User: How does a nanobody grip a site where greasy valine and leucine side chains lie among arginines, on a mix of strands and loops? The target is an autotransporter from Solirubrobacterales.

Target sequence: MATSSATATGRDRPVKEHVDLVLVKKSGMTKFEHKGRATGTVAGTVRSRITLTHSVVLKGTVTITTAAGAVRMTVDGRARSLGLRTKFTGKATIAGGTGRYAKATGVGRFTGVVNRDTWHATIDATGTYRY

Starting nanobody: QVQLVESGGGLVQAGGSLRLSCAASGYTFSSAQHGWYRQAPGKERELVAGIGPSGDLTYYADSVKGRFTISRDNAKNTVYLQMNSLKPEDTAVYYCAAFSTELSDPPYWGQGTQVTVSS

Here is the predicted structure of the unmutated complex.
């Protein structure tokens, strides 16, 4: 209710993540699933589902799973370069979570590099979150 | 104002060749990456070939490797796509694209040029 601010607790906290992703499934050049690992502020295993439009616009979901709970994010990005190693940049927004992260909110920016032969990727992200 | 103007499209028999050109203006051409994309009716626009600012970092889609060659001439602010051994499945509108840190929402696109390959 409107008075829930009486229990306000956390402050926004900085987050820094490094993520390594390998391709699990690819449907043509438009849909991709990856798995991998996140290290940094929220460390755990990662799964993602990504839609790529016109080889340029990236949208999807990413989940980091830890022993203490999971964080689910939406991602929205765009290609910034061409070639075998393609740079993407964009925004990640927490869309939900479980356990420790059940009430998590946050926003960050990411830079990723995708290998267009294997579709493996490395991602670096920074931002702020509250949980 | 950024402009990319494609030319060189047309009708060609299977097995033939075409050379596309993309004349660029309105940004620092020599520091930008460029690509050729294509879009067939009812399909998503796809990256066909890409080239880095110096011309030595190229990329080709598997469907065109060995048949298409991207190149650039920084003195003329022009990007080229040499298309050899054309097949009917190469039929599409071909678009030039520019990627640069000067551009707030890359890529910038040209208007496209039609390539039609008859069997």
């Amino acid at each position: 209710m409107a008075t829930s601010s009486a229990t306000a607790t956390g402050r926004d906290r900085p987050v820094k993540e490094h993520v390594d992703l390998v391709l699990v499934k690819k449907s043509g050049m438009t849909k991709f699933e990856h798995k991998g690992r996140a290290t940094g502020t929220v460390a755990g295993t990662v799964r993602s589902r990504i839609t790529l439009t016109h080889s340029v616009v990236l949208k999807g979901t990413v989940t980091i799973t830890t022993a203490a709970g999971a964080v689910r994010m939406t991602v929205d990005g765009r290609a910034r370069s061409l070639g075998l190693r393609t740079k993407f940049t964009g925004k990640a927004t927490i869309a939900g979570g479980t356990g420790r992260y059940a009430k998590a909110t946050g926003v960050g920016r990411f830079t990723g590099v995708v290998n267009r032969d294997t579709w493996h990727a490395t991602i670096d992200a920074t931002g702020t979150y509250r949980y | 104002q950024v402009q990319l103007v494609e030319s060189g499209g047309g009708l060609v028999q299977a097995g033939g060749s075409l050379r596309l050109s993309c004349a660029a203006s309105g940004y620092t051409f020599s520091s930008a990456q460029h690509g050729w994309y294509r879009q067939a009716p009812g399909k998503e626009r796809e990256l066909v070939a890409g080239i880095g600012p110096s011309g030595d970092l190229t990329y080709y889609a598997d469907s065109v490797k060995g048949r298409f060659t991207i190149s650039r001439d920084n003195a003329k602010n022009t990007v080229y796509l040499q298309m050899n051994s054309l097949k009917p499945e190469d039929t599409a509108v071909y678009y030039c694209a520019a990627f640069s840190t000067e551009l707030s929402d890359p890529p910038y696109w040209g208007q496209g040029t039609q390539v039609t390959v008859s069997s």

Reply: It has to cover nonpolar surface while leaving charged groups either water or a partner. The structures and outcomes here all come from prediction, with no measurement of binding behind them.

In the starting model, the binder's framework residues Y37, L47 and W109 cover the target's V56 and L82. CDR3 lies along target residues R78 to L82, and Y59 in CDR2 reaches the target's G83, L84 and R116. This design is our first reference, and any mutant that outranks the reference replaces it.

User: What does D56R do in the binder's CDR2?

Reply: D56 has no lasting contact with the target. The mutant ranks about level with the reference, so the swap is not kept. Arginine finds no steady partner either, which may be why reversing the charge matters little here.

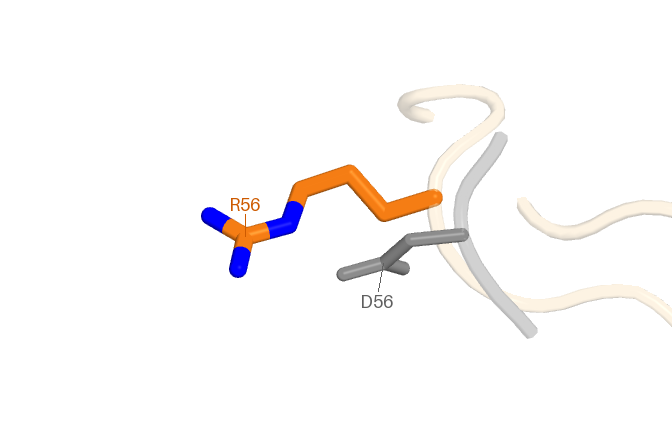
The D56R swap, with the old side chain gray and the new one orange; target residues, blue in close-ups, are too distant to appear. Each close-up shows one of several predicted models, with close polar atoms joined by dashes; some don't hold up in repeat predictions, and the text doesn't count them.

User: And G50N, also in CDR2?

Reply: G50 only grazes the target's L82. The mutant is disfavored by the calculation, and glycine stays. No reliable bound arrangement emerges, so the reason is an inference: with no side chain, glycine may leave room for L82 that a polar amide would invade.

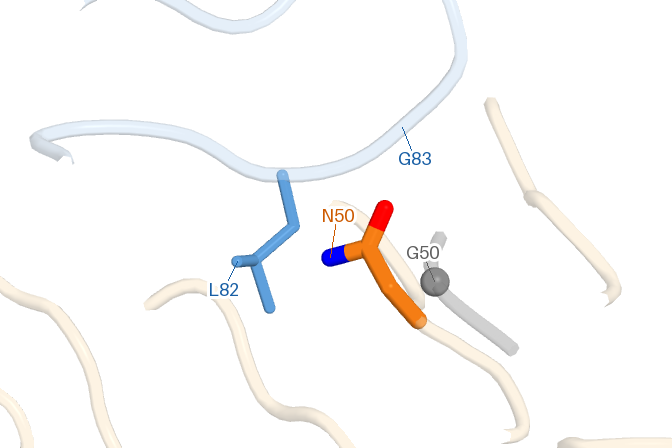
G50N beside target residues L82 and G83.

User: What about Y59F together with D105Y?

Reply: Y59 rests against the target's G83, L84 and R116, while D105 in CDR3 forms a salt bridge with the target's R78. This mutant is predicted to bind more weakly, and neither swap is kept. Its placement is uncertain. It gives up both a hydroxyl and a charge pair, and either loss, or the new ring's bulk, could be responsible.

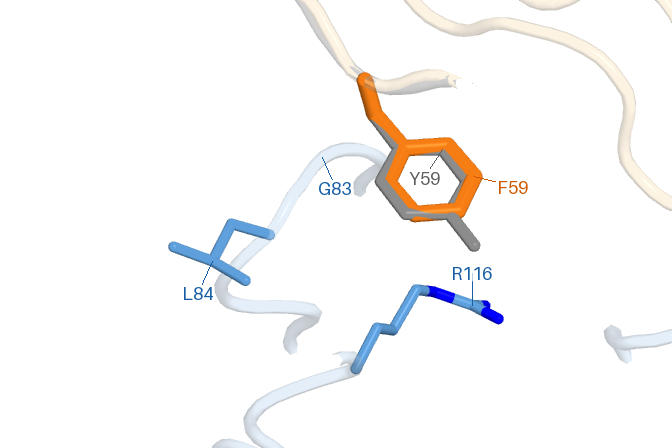
Y59F laid onto the earlier design's pose, with target residues G83, L84 and R116.

User: How does L57S with S104K fare?

Reply: The binder's L57, in CDR2, makes no steady contact, and S104 in CDR3 just brushes the target's R80. The pair ranks higher and becomes the reference. Afterward S57 still has no partner and K104 still only brushes R80, so the contacts do not explain the gain or show which swap supplies it.

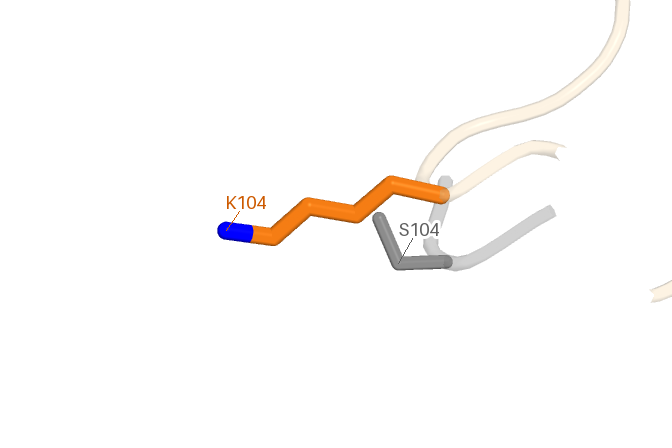
S104K, with no target residue near enough to draw.

User: With those two in place, what happens with G35M?

Reply: G35, in CDR1, lightly touches the target's L82. The mutant is predicted to bind far worse and is dropped. The model cannot place it with confidence. A long side chain here probably competes for the space that L82 occupies.

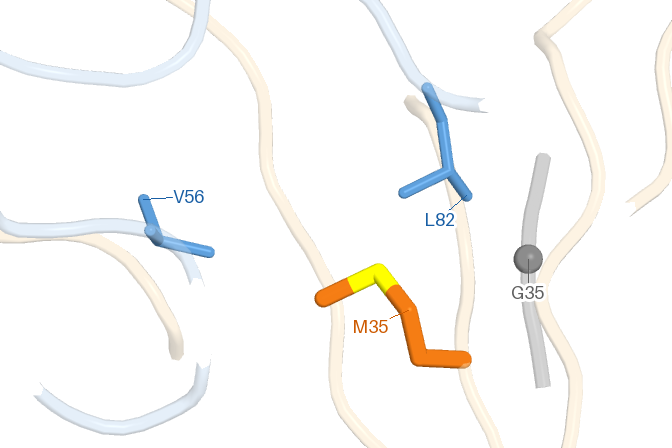
G35M with target residues V56 and L82.

User: Suppose D56R is combined with F99D?

Reply: The binder's D56 still has no steady partner, whereas F99 in CDR3 lies against the target's A79, R80 and L82. The calculation strongly disfavors this mutant, so the reference stands. There is no trustworthy complex to inspect. Burying a carboxylate beside a leucine in place of a ring would plausibly be costly, though this pair does not separate the two swaps.

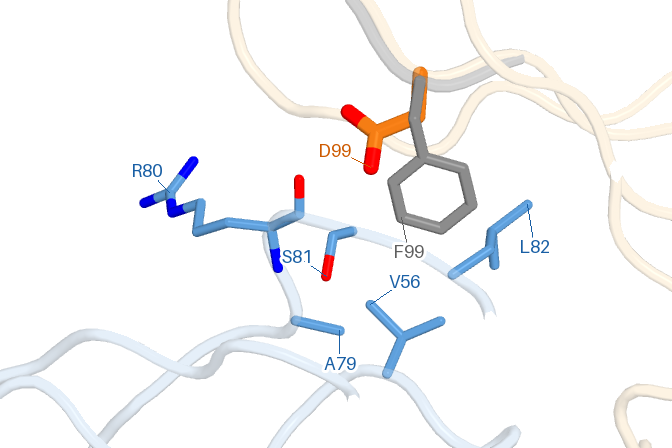
F99D laid onto the earlier design's pose, with target residues V56, A79, R80, S81 and L82.

User: And F99H alone?

Reply: In the reference, F99 touches the target's V56 and the whole stretch from A79 to L82. The histidine mutant ranks far lower and is set aside. Its binding geometry is unresolved. Histidine keeps a flat ring but adds polar nitrogens, which suggests that this spot needs a nonpolar surface.

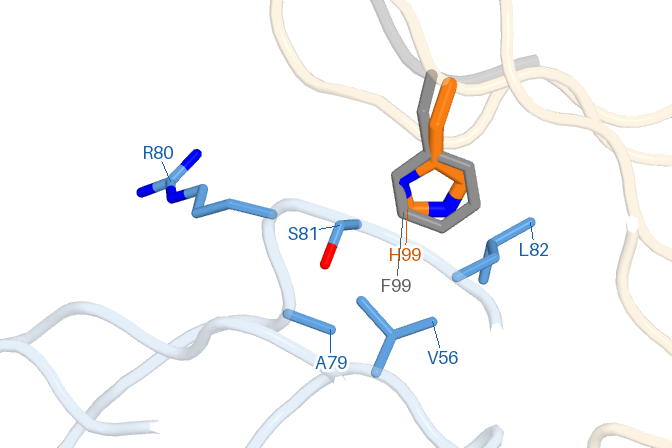
F99H among target residues V56, A79, R80, S81 and L82.

User: What does G35L give?

Reply: This replaces the same glycine at the edge of the target's L82. The mutant is predicted to bind much more weakly, and G35 remains. No dependable pose is found. Leucine and methionine should both suit a greasy neighbor chemically, so the likely trouble with each is size.

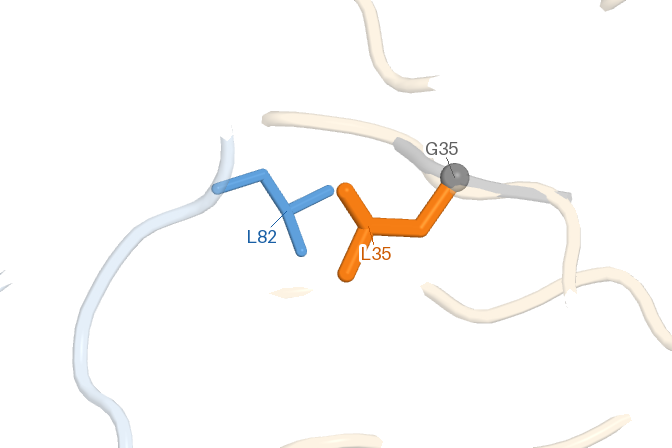
G35L laid onto the earlier design's pose, next to target residue L82.

User: How about D105Q?

Reply: In the current reference D105 leans on the target's R78, its salt bridge partner in the starting model. The mutant ranks lower, so aspartate stays. The new contacts cannot be read reliably. Glutamine is longer and neutral, and probably forfeits some attraction to the arginine, as tyrosine would in the earlier double mutant.

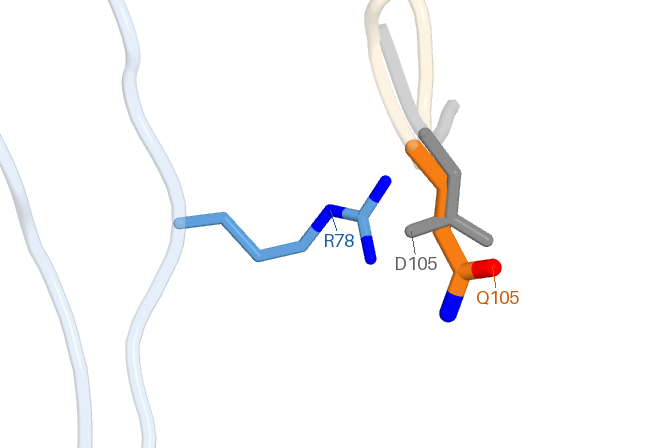
D105Q with target residue R78.

User: And Y59Q?

Reply: Y59 now lies over the target's G83 and L84. This swap is heavily disfavored by the calculation and is not carried forward. The model settles on no clear complex. A broad ring can lie against the exposed backbone of a glycine and the leucine next to it, and a flexible amide is probably a poor substitute.

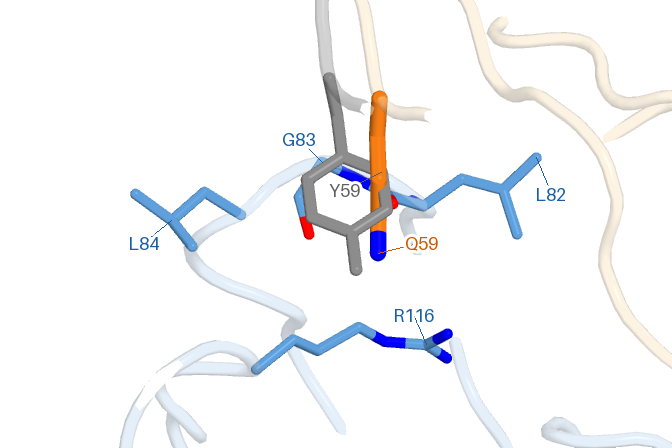
Y59Q with target residues L82, G83, L84 and R116.

User: What comes of P107L in CDR3?

Reply: P107 sits against the target's V56. The mutant is predicted to bind much more tightly and becomes the reference. L107 touches both V56 and H54 of the target, and the surrounding interface shifts. The binder's Y37 now meets H54 and hydrogen bonds to its backbone, while the binder's Q33 gains a hydrogen bond to the backbone of target R80.

In exchange, H54 loses its hydrogen bond with the binder's E44 and its packing with R45, and the backbone of binder P106 no longer bonds to target R78. Leucine probably covers the nonpolar patch more fully, and removing proline's constraint may let CDR3 settle differently.

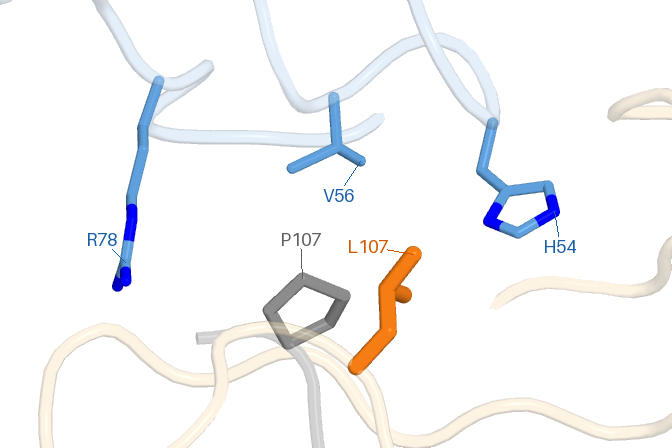
P107L with target residues H54, V56 and R78.

User: What does D56R do on this new background?

Reply: The binder's D56 again lacks a steady contact. This time the mutant is predicted to bind worse, and aspartate is retained. R56 makes no lasting contact either, so the contacts offer no explanation. A swap that is neutral in one design need not be neutral in a close relative.

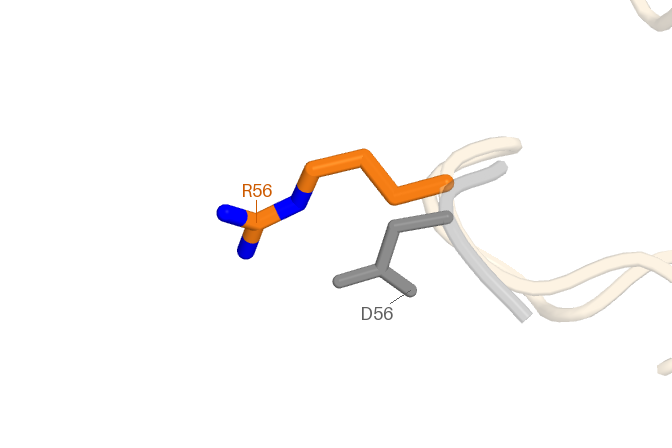
D56R, with no target residue within drawing distance.

User: And F99I?

Reply: F99 contacts the target's V56, A79, R80, S81 and L82. Isoleucine is favored by the calculation, and this mutant takes over as the reference. I99 keeps R80, S81 and L82, and the binder's L47 gains contact with the target's R116. Meanwhile the binder's Q33 loses its hydrogen bonds to the backbone of R80 and L82, and its T101 leaves R80.

Set beside histidine and aspartate, the result suggests that nonpolar character matters more here than a ring. The smaller, branched side chain may simply fit the target loop better.

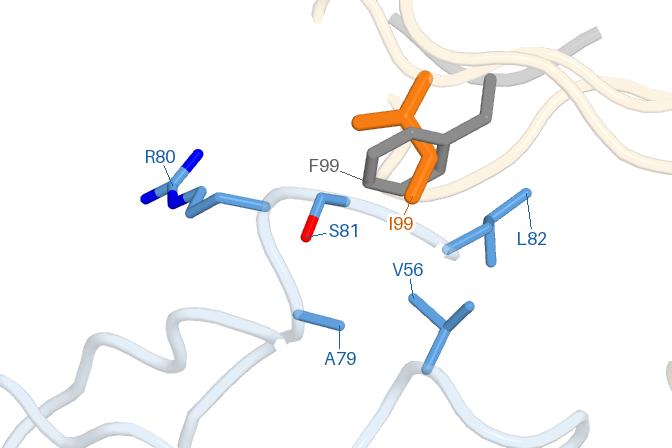
F99I among target residues V56, A79, R80, S81 and L82.

User: What if K104S restores the original serine?

Reply: K104 now hydrogen bonds through its backbone to the target's R78. The ranking is essentially unchanged, so lysine stays. Serine makes the same bond, as one might expect when the side chain takes no part. This hints that L57S may account for the earlier paired gain, but the background has changed too much to be sure.

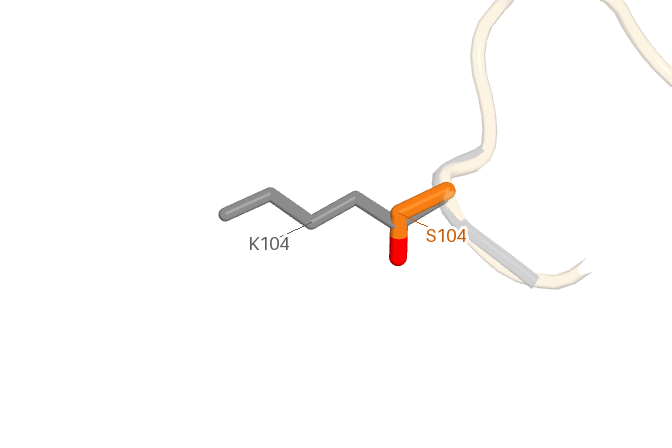
K104S, with no target residue close enough to show.

User: How does L107K do?

Reply: L107 rests on the target's V56. The mutant ranks far lower, and leucine is kept. The prediction gives it no convincing position on the target. Lysine would probably have to shed water from its charged tip beside that valine, and the target's nearby R78 may repel it.

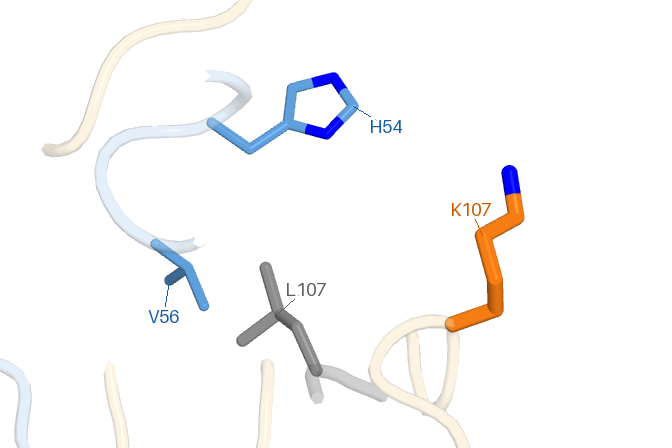
L107K laid onto the earlier design's pose, with target residues H54 and V56.

User: Which design comes out best overall?

Reply: It is the one carrying L57S, F99I, S104K and P107L. It ranks far higher than the start, and its interface is predicted with confidence.

Final sequence: QVQLVESGGGLVQAGGSLRLSCAASGYTFSSAQHGWYRQAPGKERELVAGIGPSGDSTYYADSVKGRFTISRDNAKNTVYLQMNSLKPEDTAVYYCAAISTELKDPLYWGQGTQVTVSS

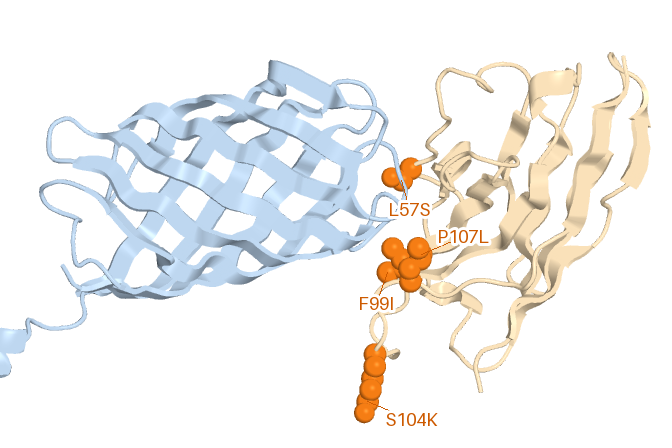
The whole final complex, with the target pale blue, the binder pale orange and the side chains that differ from the start as orange spheres.

User: So what does this target want from a binder?

Reply: The predictions favor nonpolar side chains of moderate size in CDR3: leucine at 107 against the target's V56, and isoleucine at 99 against its R80 to L82 loop. They also favor keeping tyrosine at binder position 59, over the target's G83, L84 and R116, and aspartate at 105, near its R78. Glycines at binder positions 35 and 50 are preferred, apparently to leave room for the target's L82.

In the final model the framework contributes too, with Y37 and W109 on the target's H54, L47 on its S55, L82 and R116, and K65 in a salt bridge with its D117, although the binder's D62 brings a like charge close by. No swap tests these positions.

The calculations argue against polar or charged side chains at binder positions 99 and 107, added bulk at 35 or 50, and trading the ring at 59 for an amide. Arginine at 56 brings no predicted benefit, while 104, which contacts the target through its backbone, accepts either lysine or serine.